# Reading a minibinder interface on a Nudix hydrolase domain

The starting design is an 89-residue minibinder that lays three strands and their nearby loops against a Nudix hydrolase domain-containing protein from the Parcubacteria group.

Target sequence: MKNHNSMHKPAREFYQISLKMILKDSSGKILLMKAQEKDYYGGYYDLPGGRINVGEFTVPLTDILRREVREEIGDIQYELNPRPVAVARHMIPAHISSLKRDVPNLYLLYEAKYTGGEIKVSKEHTGYGWFDPQKEDVSKLLKSGNLEGLKMYLGGRMN

Starting design: SIQKLDDTLISEADGNLLYFYDAKTGELKLEFEMDLVEGAEISEVLPFKDGNTVIVAELFTNYKKEELFAILYKFIIDDDGNIFFVPLN

Backbone model:
């Protein structure tokens, strides 16, 4: 079937991939890390996870995410759902980007159930907290792709 | 790969061909041809449904450039349950 809008296909955007974890405790609270005041996310929190390292381009995404989580919050125990549950977009500004240009970035958000181990936040963050997304205004805790992705996840799960 | 997105919609990806089916009747609602990228291979096709919006992430591995990247597609479901490709905003 011919589509009138198909005569000129818009130029496509290529996205870098970042991985994030929605880590939930038994009460449904979500782990957030406090950004350093000087960082891009200063005054806000961050989800565990991040960028794919050089040399990881063939590593399964869930193994990359496990490495990121271990580096950022320690060798904790959790049950990871291997299928991502939400997606978000964020333009990484040139002064933050590893490519020294604005970079379109796709966050893939994975769900995990925290089952044990001690949270040990790395020096790149100032602390952490467990936040009830049904009682907190998440837009005051997160911004950019973290906020967009968490809102998508919560949109199908709010009571 | 086949994924049930919710009680109303199923997606199937076969290479760069993407199909959406009514989850209750099995009726084909849309066949969509995603892009291919020279020098890269499709590694995953990940659909996400959020209300009446579906986002599909087409993930690629470029072995020569040693890169992972994605192309995104957006679809809207209207009040009658029809699904349409639309531009990203």
């Amino acid at each position: 079937m011919k589509n009138h809008n198909s005569m000129h296909k818009p130029a496509r955007e290529f996205y870098q991939i970042s991985l994030k974890m929605i880590l939930k405790d038994s009460s449904g609270k979500i782990l957030l890390m406090k950004a350093q005041e000087k960082d891009y996310y200063g005054g806000y929190y961050d989800l565990p996870g991040g960028r794919i390292n050089v040399g990881e381009f063939t590593v399964p995404l869930t193994d990359i995410l496990r490495r990121e989580v271990r580096e950022e919050i320690g060798d904790i125990q959790y049950e990871l759902n291997p299928r991502p549950v939400a997606v978000a977009r964020h333009m990484i500004p040139a002064h933050i980007s590893s490519l020294k240009r604005d970079v379109p970035n796709l966050y893939l958000l994975y769900e995990a159930k925290y089952t044990g181990g001690e949270i040990k936040v790395s020096k790149e963050h100032t602390g952490y907290g467990w936040f009830d997304p049904q009682k907190e205004d998440v837009s005051k805790l997160l911004k950019s792709g973290n906020l967009e992705g968490l809102k998508m996840y919560l949109g199908g799960r709010m009571n | 790969s086949i994924q049930k997105l919710d009680d109303t919609l199923i997606s199937e990806a076969d290479g760069n061909l993407l199909y959406f089916y009514d989850a209750k009747t099995g009726e084909l609602k849309l066949e969509f041809e995603m892009d291919l990228v020279e020098g890269a291979e499709i590694s995953e096709v990940l659909p996400f449904k959020d209300g009446n919006t579906v986002i599909v992430a087409e993930l690629f591995t470029n072995y020569k450039k040693e890169e992972l990247f994605a192309i995104l597609y957006k679809f809207i479901i209207d009040d009658d349950g029809n699904i349409f490709f639309v531009p990203l905003n």

Binder strand 5 covers a hydrophobic patch around target Pro84, Val87 and Leu108. Strand 6 runs past target Val87, Ile17 and Phe57, and strand 7 pairs with the backbone of target Tyr15. However plausible they seem, all structures and binding outcomes here are computed, not measured.

Each variant is built on the baseline, the best design so far, and compared with it.

## The backbone pairing and the hydrophobic face

We begin with A70G+F85Y. Binder Ala70 makes the backbone hydrogen bond to target Tyr15 and touches target Ile17, while binder Phe85 has no consistent target contact. What the pair produces is much weaker predicted binding. Gly70 keeps the hydrogen bond, but both it and binder Leu59 lose touch with Ile17. Tyr85 gains no steady contact, so any effect it has may run through the binder's fold. Neither substitution can be blamed alone.

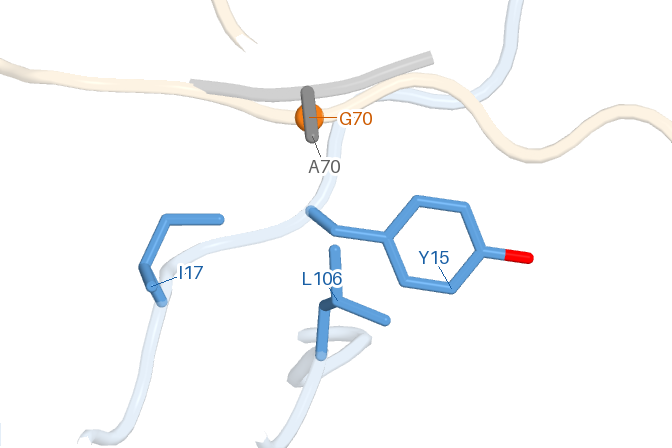
A70G beside target Tyr15, Ile17 and Leu106, with the old side chain gray, the new residue orange and target residues blue. Each close-up shows one of several predicted models, with close polar atoms joined by dashes; the text follows the consensus of the predictions, so the two can differ.

In D35Q+F48L, binder Asp35 starts with a salt bridge to target Arg12, and Phe48 rests on target Pro84, Val85, Ala86, Val87 and Leu108. For this variant, modelled association is strongly disfavored relative to the baseline. The binder can no longer be placed reliably, so its new contacts are unknown. Glutamine lacks the charge and leucine the broad ring, and either loss could matter.

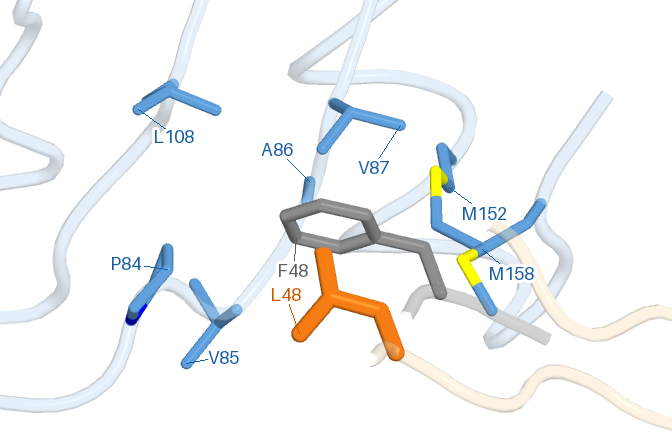
F48L with target Pro84, Val85, Ala86, Val87 and Leu108.

L59W+T61V changes binder strand 6, where Leu59 meets target Ile17 and Thr61 meets target Phe57. Frankly, the prediction looks like a large step backward. No dependable binding arrangement emerges. Valine is about the size of threonine, so crowding by tryptophan is the more natural suspect, though it is not tested separately.

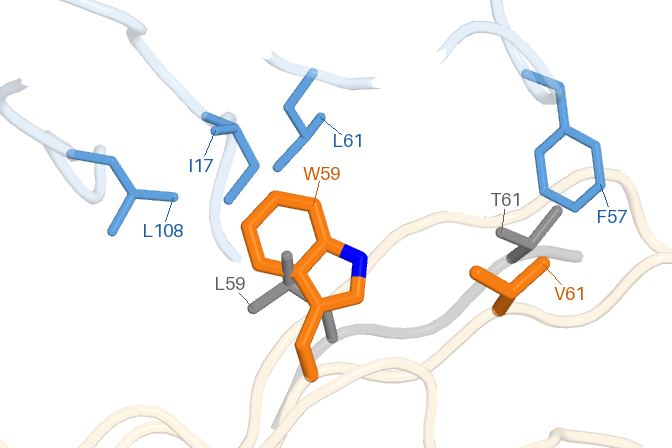
L59W+T61V near target Ile17, Phe57, Leu61 and Leu108.

A70L+L88E replaces binder Ala70, beside target Tyr15 and Ile17, and binder Leu88, which leans on target Arg89. From what the model says, the pair likely diminishes binding severely. The binder's position becomes uncertain. Leucine may be too large where the backbones pair, and glutamate, although opposite in charge to arginine, gives up nonpolar surface that can lie along its side chain.

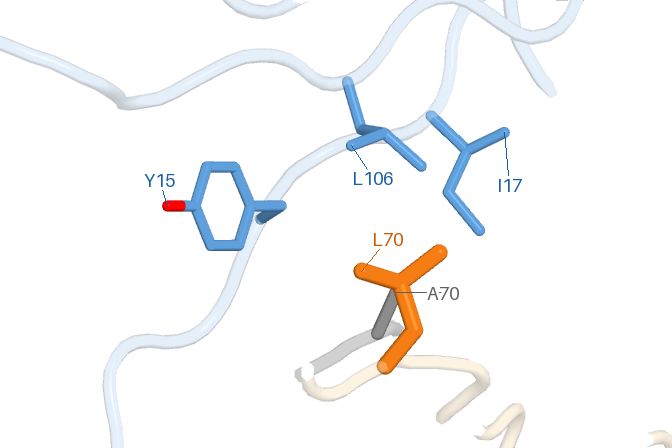
A70L with target Tyr15, Ile17 and Leu106.

V37Y+F48M alters binder Val37, a loop residue against target Phe14, and binder Phe48, on the patch around target Val87. Under these substitutions, predicted binding is far worse. There is no trustworthy geometry to inspect. Flexible methionine may replace a flat ring poorly, or tyrosine may not fit the space valine occupies.

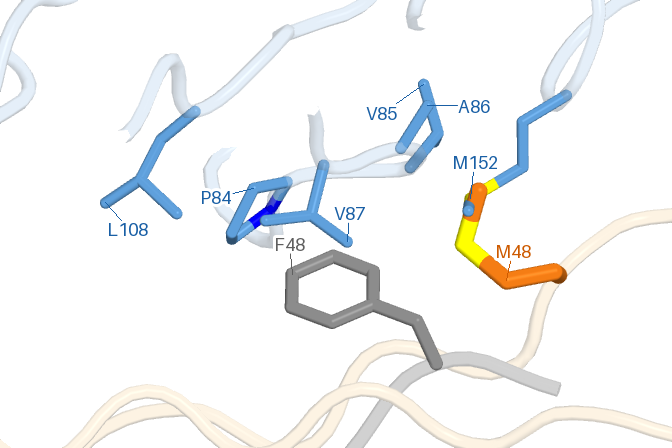
F48M, overlaid on the baseline's pose, near target Pro84, Val87 and Leu108.

T61I+A70G changes binder Thr61, against target Phe57, and binder Ala70, against target Tyr15 and Ile17. What this combination produces is tighter predicted binding, and it becomes the baseline. Ile61 stays on Phe57, while Gly70 keeps the backbone hydrogen bond and gives up Ile17. Isoleucine plausibly offers the aromatic ring a better nonpolar partner than threonine does. Since A70G has now appeared in both a loss and a gain, we should not assume that glycine itself helps.

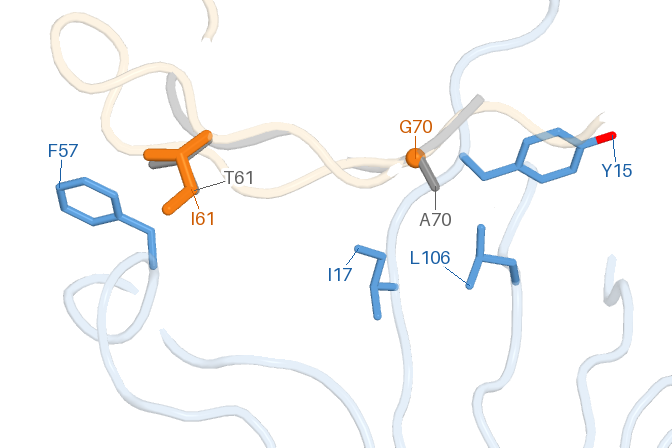
T61I+A70G with target Tyr15, Ile17, Phe57 and Leu106.

V37F+F48L revisits binder Val37, on target Phe14, and binder Phe48, on the target's hydrophobic patch. For the binder carrying both, computed association is heavily disfavored relative to the new baseline. No clear placement is found. F48L has now fared badly with different partners, which suggests that the ring matters, although extra bulk at position 37 may also hurt.

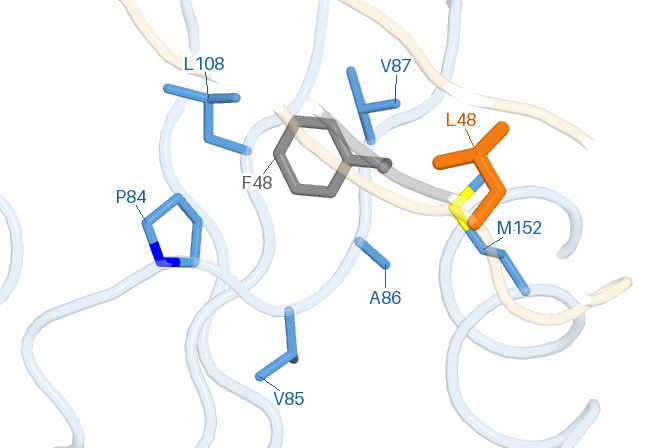
F48L, superimposed on the baseline's pose, beside target Pro84, Val87 and Leu108.

## Strand 7 and the surrounding contacts

L68Y+F69W enlarges adjacent binder residues: Leu68, which contacts target Ile17, Ile52 and Phe57, and Phe69, which contacts target Phe14. As modelled, this looks like a major setback. Tyr68 keeps Ile52 and Phe57 but trades Ile17 for target Leu61, Trp69 stays on Phe14, and the binder shifts. The larger rings may be accommodated only by disturbing the fit elsewhere.

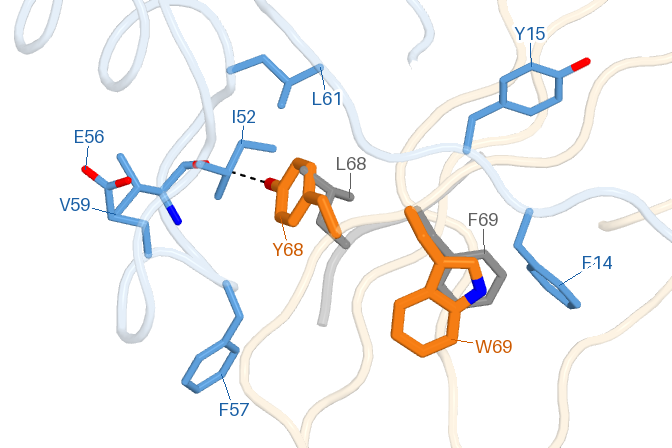
L68Y+F69W among target Phe14, Ile52, Phe57 and Leu61.

D35S+E67I replaces two acidic binder residues. Asp35 pairs with target Arg12, whereas Glu67 only grazes target Phe57. According to the model, the change likely weakens binding greatly. Ser35 still touches Arg12 but forms no salt bridge, and Ile67 remains marginal to Phe57. The simplest reading is that a charge pair is lost with no packing gained in return.

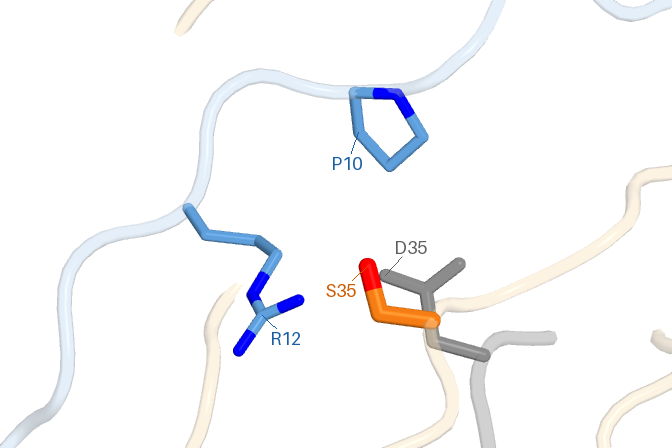
D35S near target Pro10 and Arg12.

In N62D+L72Y, binder Asn62 initially just brushes target Phe57, and Leu72 sits against target Tyr15, Arg89 and Leu106. Under this pair, binding is expected to be much worse. The complex is too uncertain for contacts to explain why. Either the new charge or the larger ring could contribute in this setting.

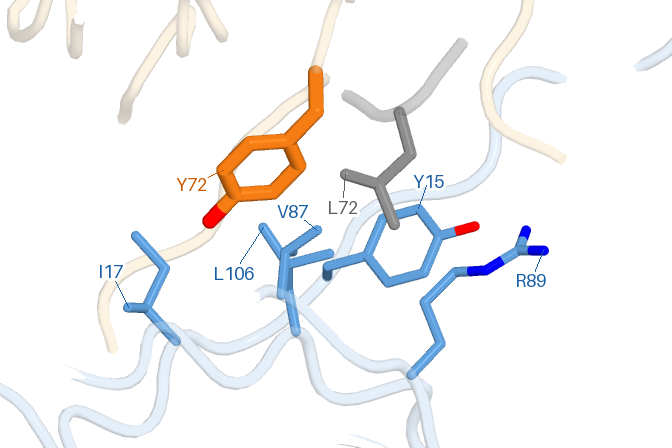
L72Y with target Tyr15, Val87, Arg89 and Leu106.

I61Y+G70F puts rings in place of binder Ile61, on target Phe57, and Gly70, paired with target Tyr15. What results is far weaker computed binding. The binder finds no convincing position. Paired backbones may leave little room for phenylalanine, a reading consistent with the A70L variant, but Tyr61 could share the responsibility.

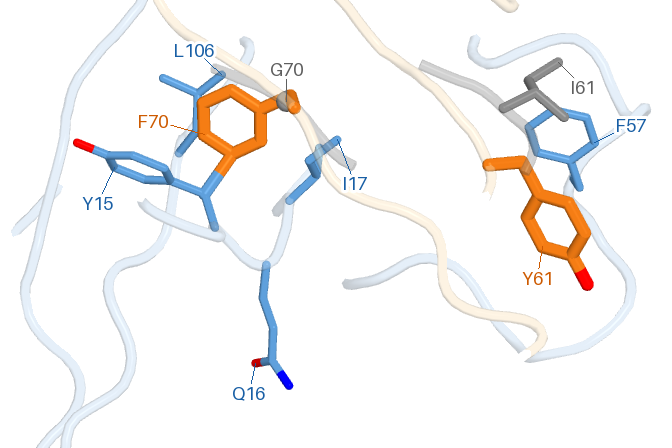
I61Y+G70F near target Tyr15, Ile17, Phe57 and Leu106.

F48M+N89D changes binder Phe48, on the patch around target Val87, and the terminal Asn89, which has a backbone hydrogen bond with target Arg89. For this binder, predicted association is sharply disfavored relative to the baseline. Its placement is again unresolved. Every variant replacing Phe48 behaves this way, which points to a need for the ring, even though each carries a second substitution.

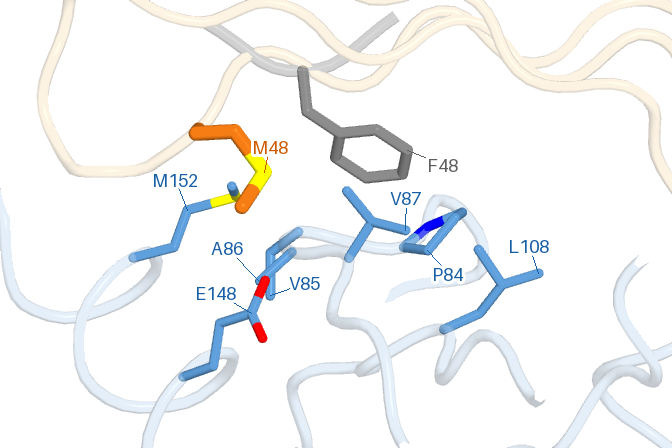
F48M, laid onto the baseline's pose, with target Pro84, Val87, Leu108 and Met152.

## Around target Val87, Phe14 and Ile17

I55Y+F69Y replaces binder Ile55, on target Val87, and Phe69, on target Phe14. In the prediction, this looks like an improvement, and both substitutions join the baseline. Tyr55 keeps Val87 and also reaches target Met152, while Tyr69 stays on Phe14. Elsewhere, binder Leu72 loses target Tyr15, and binder Asn89 exchanges its backbone hydrogen bond with target Arg89 for another hydrogen bond to that residue. The longer reach of Tyr55 is a plausible source of the gain, but it is not isolated.

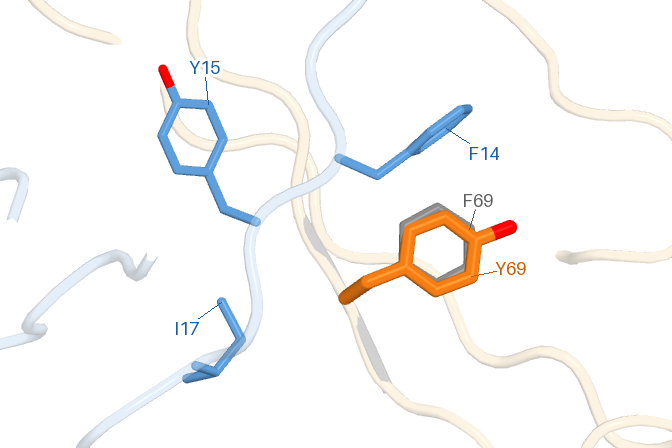
F69Y beside target Phe14, Tyr15 and Ile17.

D35E+G70A lengthens binder Asp35, the partner of target Arg12, and restores a methyl group to binder Gly70, opposite target Tyr15. From what the model says, this likely has little effect on binding, so the baseline stays. Glu35 preserves the salt bridge, Ala70 regains target Ile17, and binder Leu68 loses target Ile52. Keeping one position acidic and the other small appears sufficient, although opposing effects could cancel.

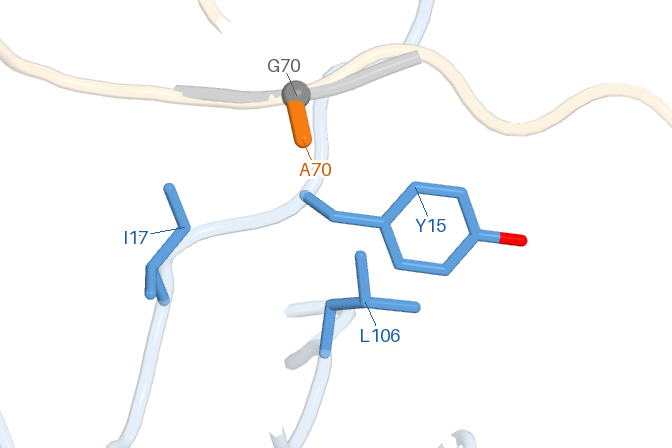
G70A with target Tyr15, Ile17 and Leu106.

L46F+Y69F changes binder Leu46, against target Pro84 and Leu108, and Tyr69, against target Phe14. Under these substitutions, predicted binding is essentially unaffected, and neither is kept. Phe46 adds target Leu61, and Phe69 holds Phe14. Binder Leu72 gains target Val87, but binder Ile71 leaves target Arg12 and binder Asn89 loses its hydrogen bond to target Arg89. The gains and losses may offset each other.

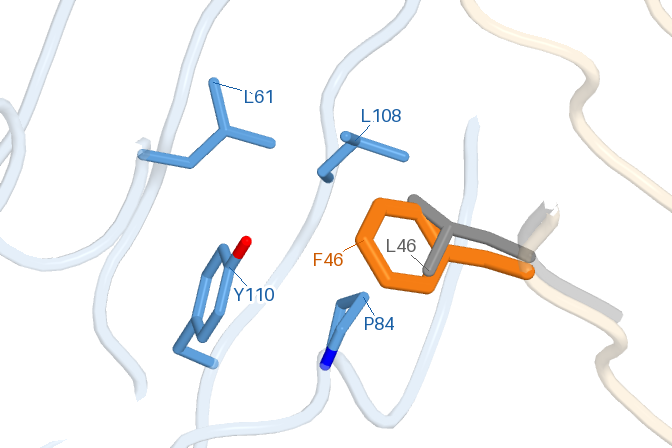
L46F among target Leu61, Pro84, Leu108 and Tyr110.

Y69F+L72Y alters binder Tyr69, on target Phe14, and Leu72, now on target Arg89 and Leu106. What it produces is roughly unaltered predicted binding, leaving the baseline in place. Phe69 retains its partner, and Tyr72 adds target Tyr15 and Val87 to the existing contacts, with no evident benefit. Tyrosine can therefore fit here, suggesting that the N62D+L72Y loss reflects Asp62 or the different surrounding sequence.

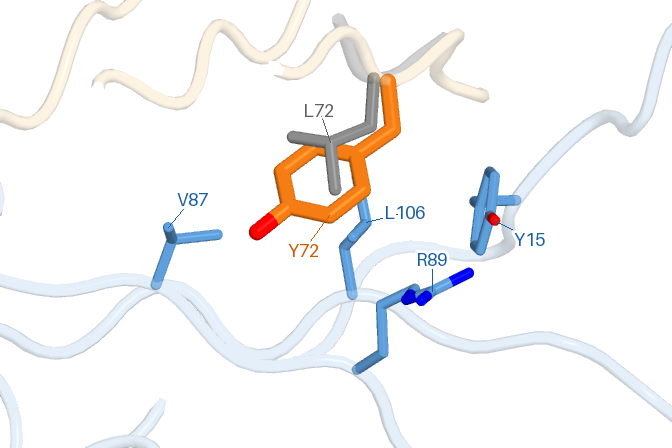
L72Y against target Tyr15, Val87, Arg89 and Leu106.

## The whole interface

The best design carries I55Y+T61I+F69Y+A70G. It is predicted to bind far better than the starting design, and its interface is modelled with confidence.

Final sequence: SIQKLDDTLISEADGNLLYFYDAKTGELKLEFEMDLVEGAEISEVLPFKDGNTVYVAELFINYKKEELYGILYKFIIDDDGNIFFVPLN

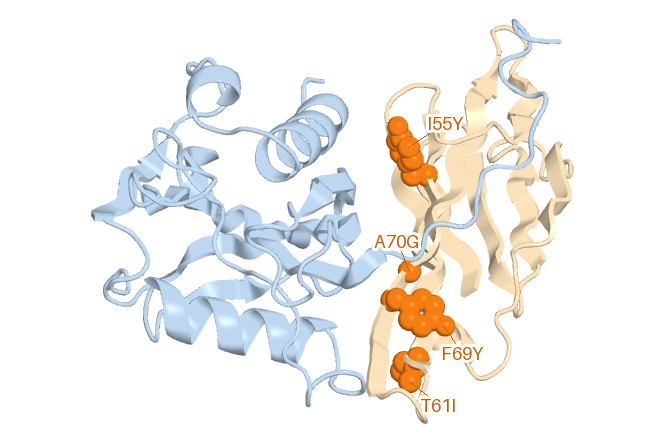
The final complex, with the target pale blue, the binder pale orange and the side chains that differ from the start as orange spheres.

The predictions favor a broad hydrophobic face, with binder Phe48 covering target Pro84 through Val87 and Leu108. Nearby, they favor the design with binder Tyr55 spanning target Val87 and Met152. Target Phe57 appears well served by aliphatic side chains, binder Ile61 and Leu68, and target Ile17 by binder Leu59 and Leu68.

They also favor glycine or alanine at binder position 70, where the backbone pairs with target Tyr15, and an acidic residue at binder position 35 for target Arg12. Either phenylalanine or tyrosine at binder position 69 suits target Phe14. Binder positions 46 and 72 can accept rings, without a clear advantage over leucine.

The predictions argue against replacing binder Phe48, removing the charge at position 35, or introducing bulky residues at position 70. Larger aromatics at binder positions 37, 59, 61 and 68, and tryptophan at 69, occur only in variants with much weaker predicted binding. Because all substitutions come in pairs, these preferences are inferences, best supported where a pattern recurs with different partners.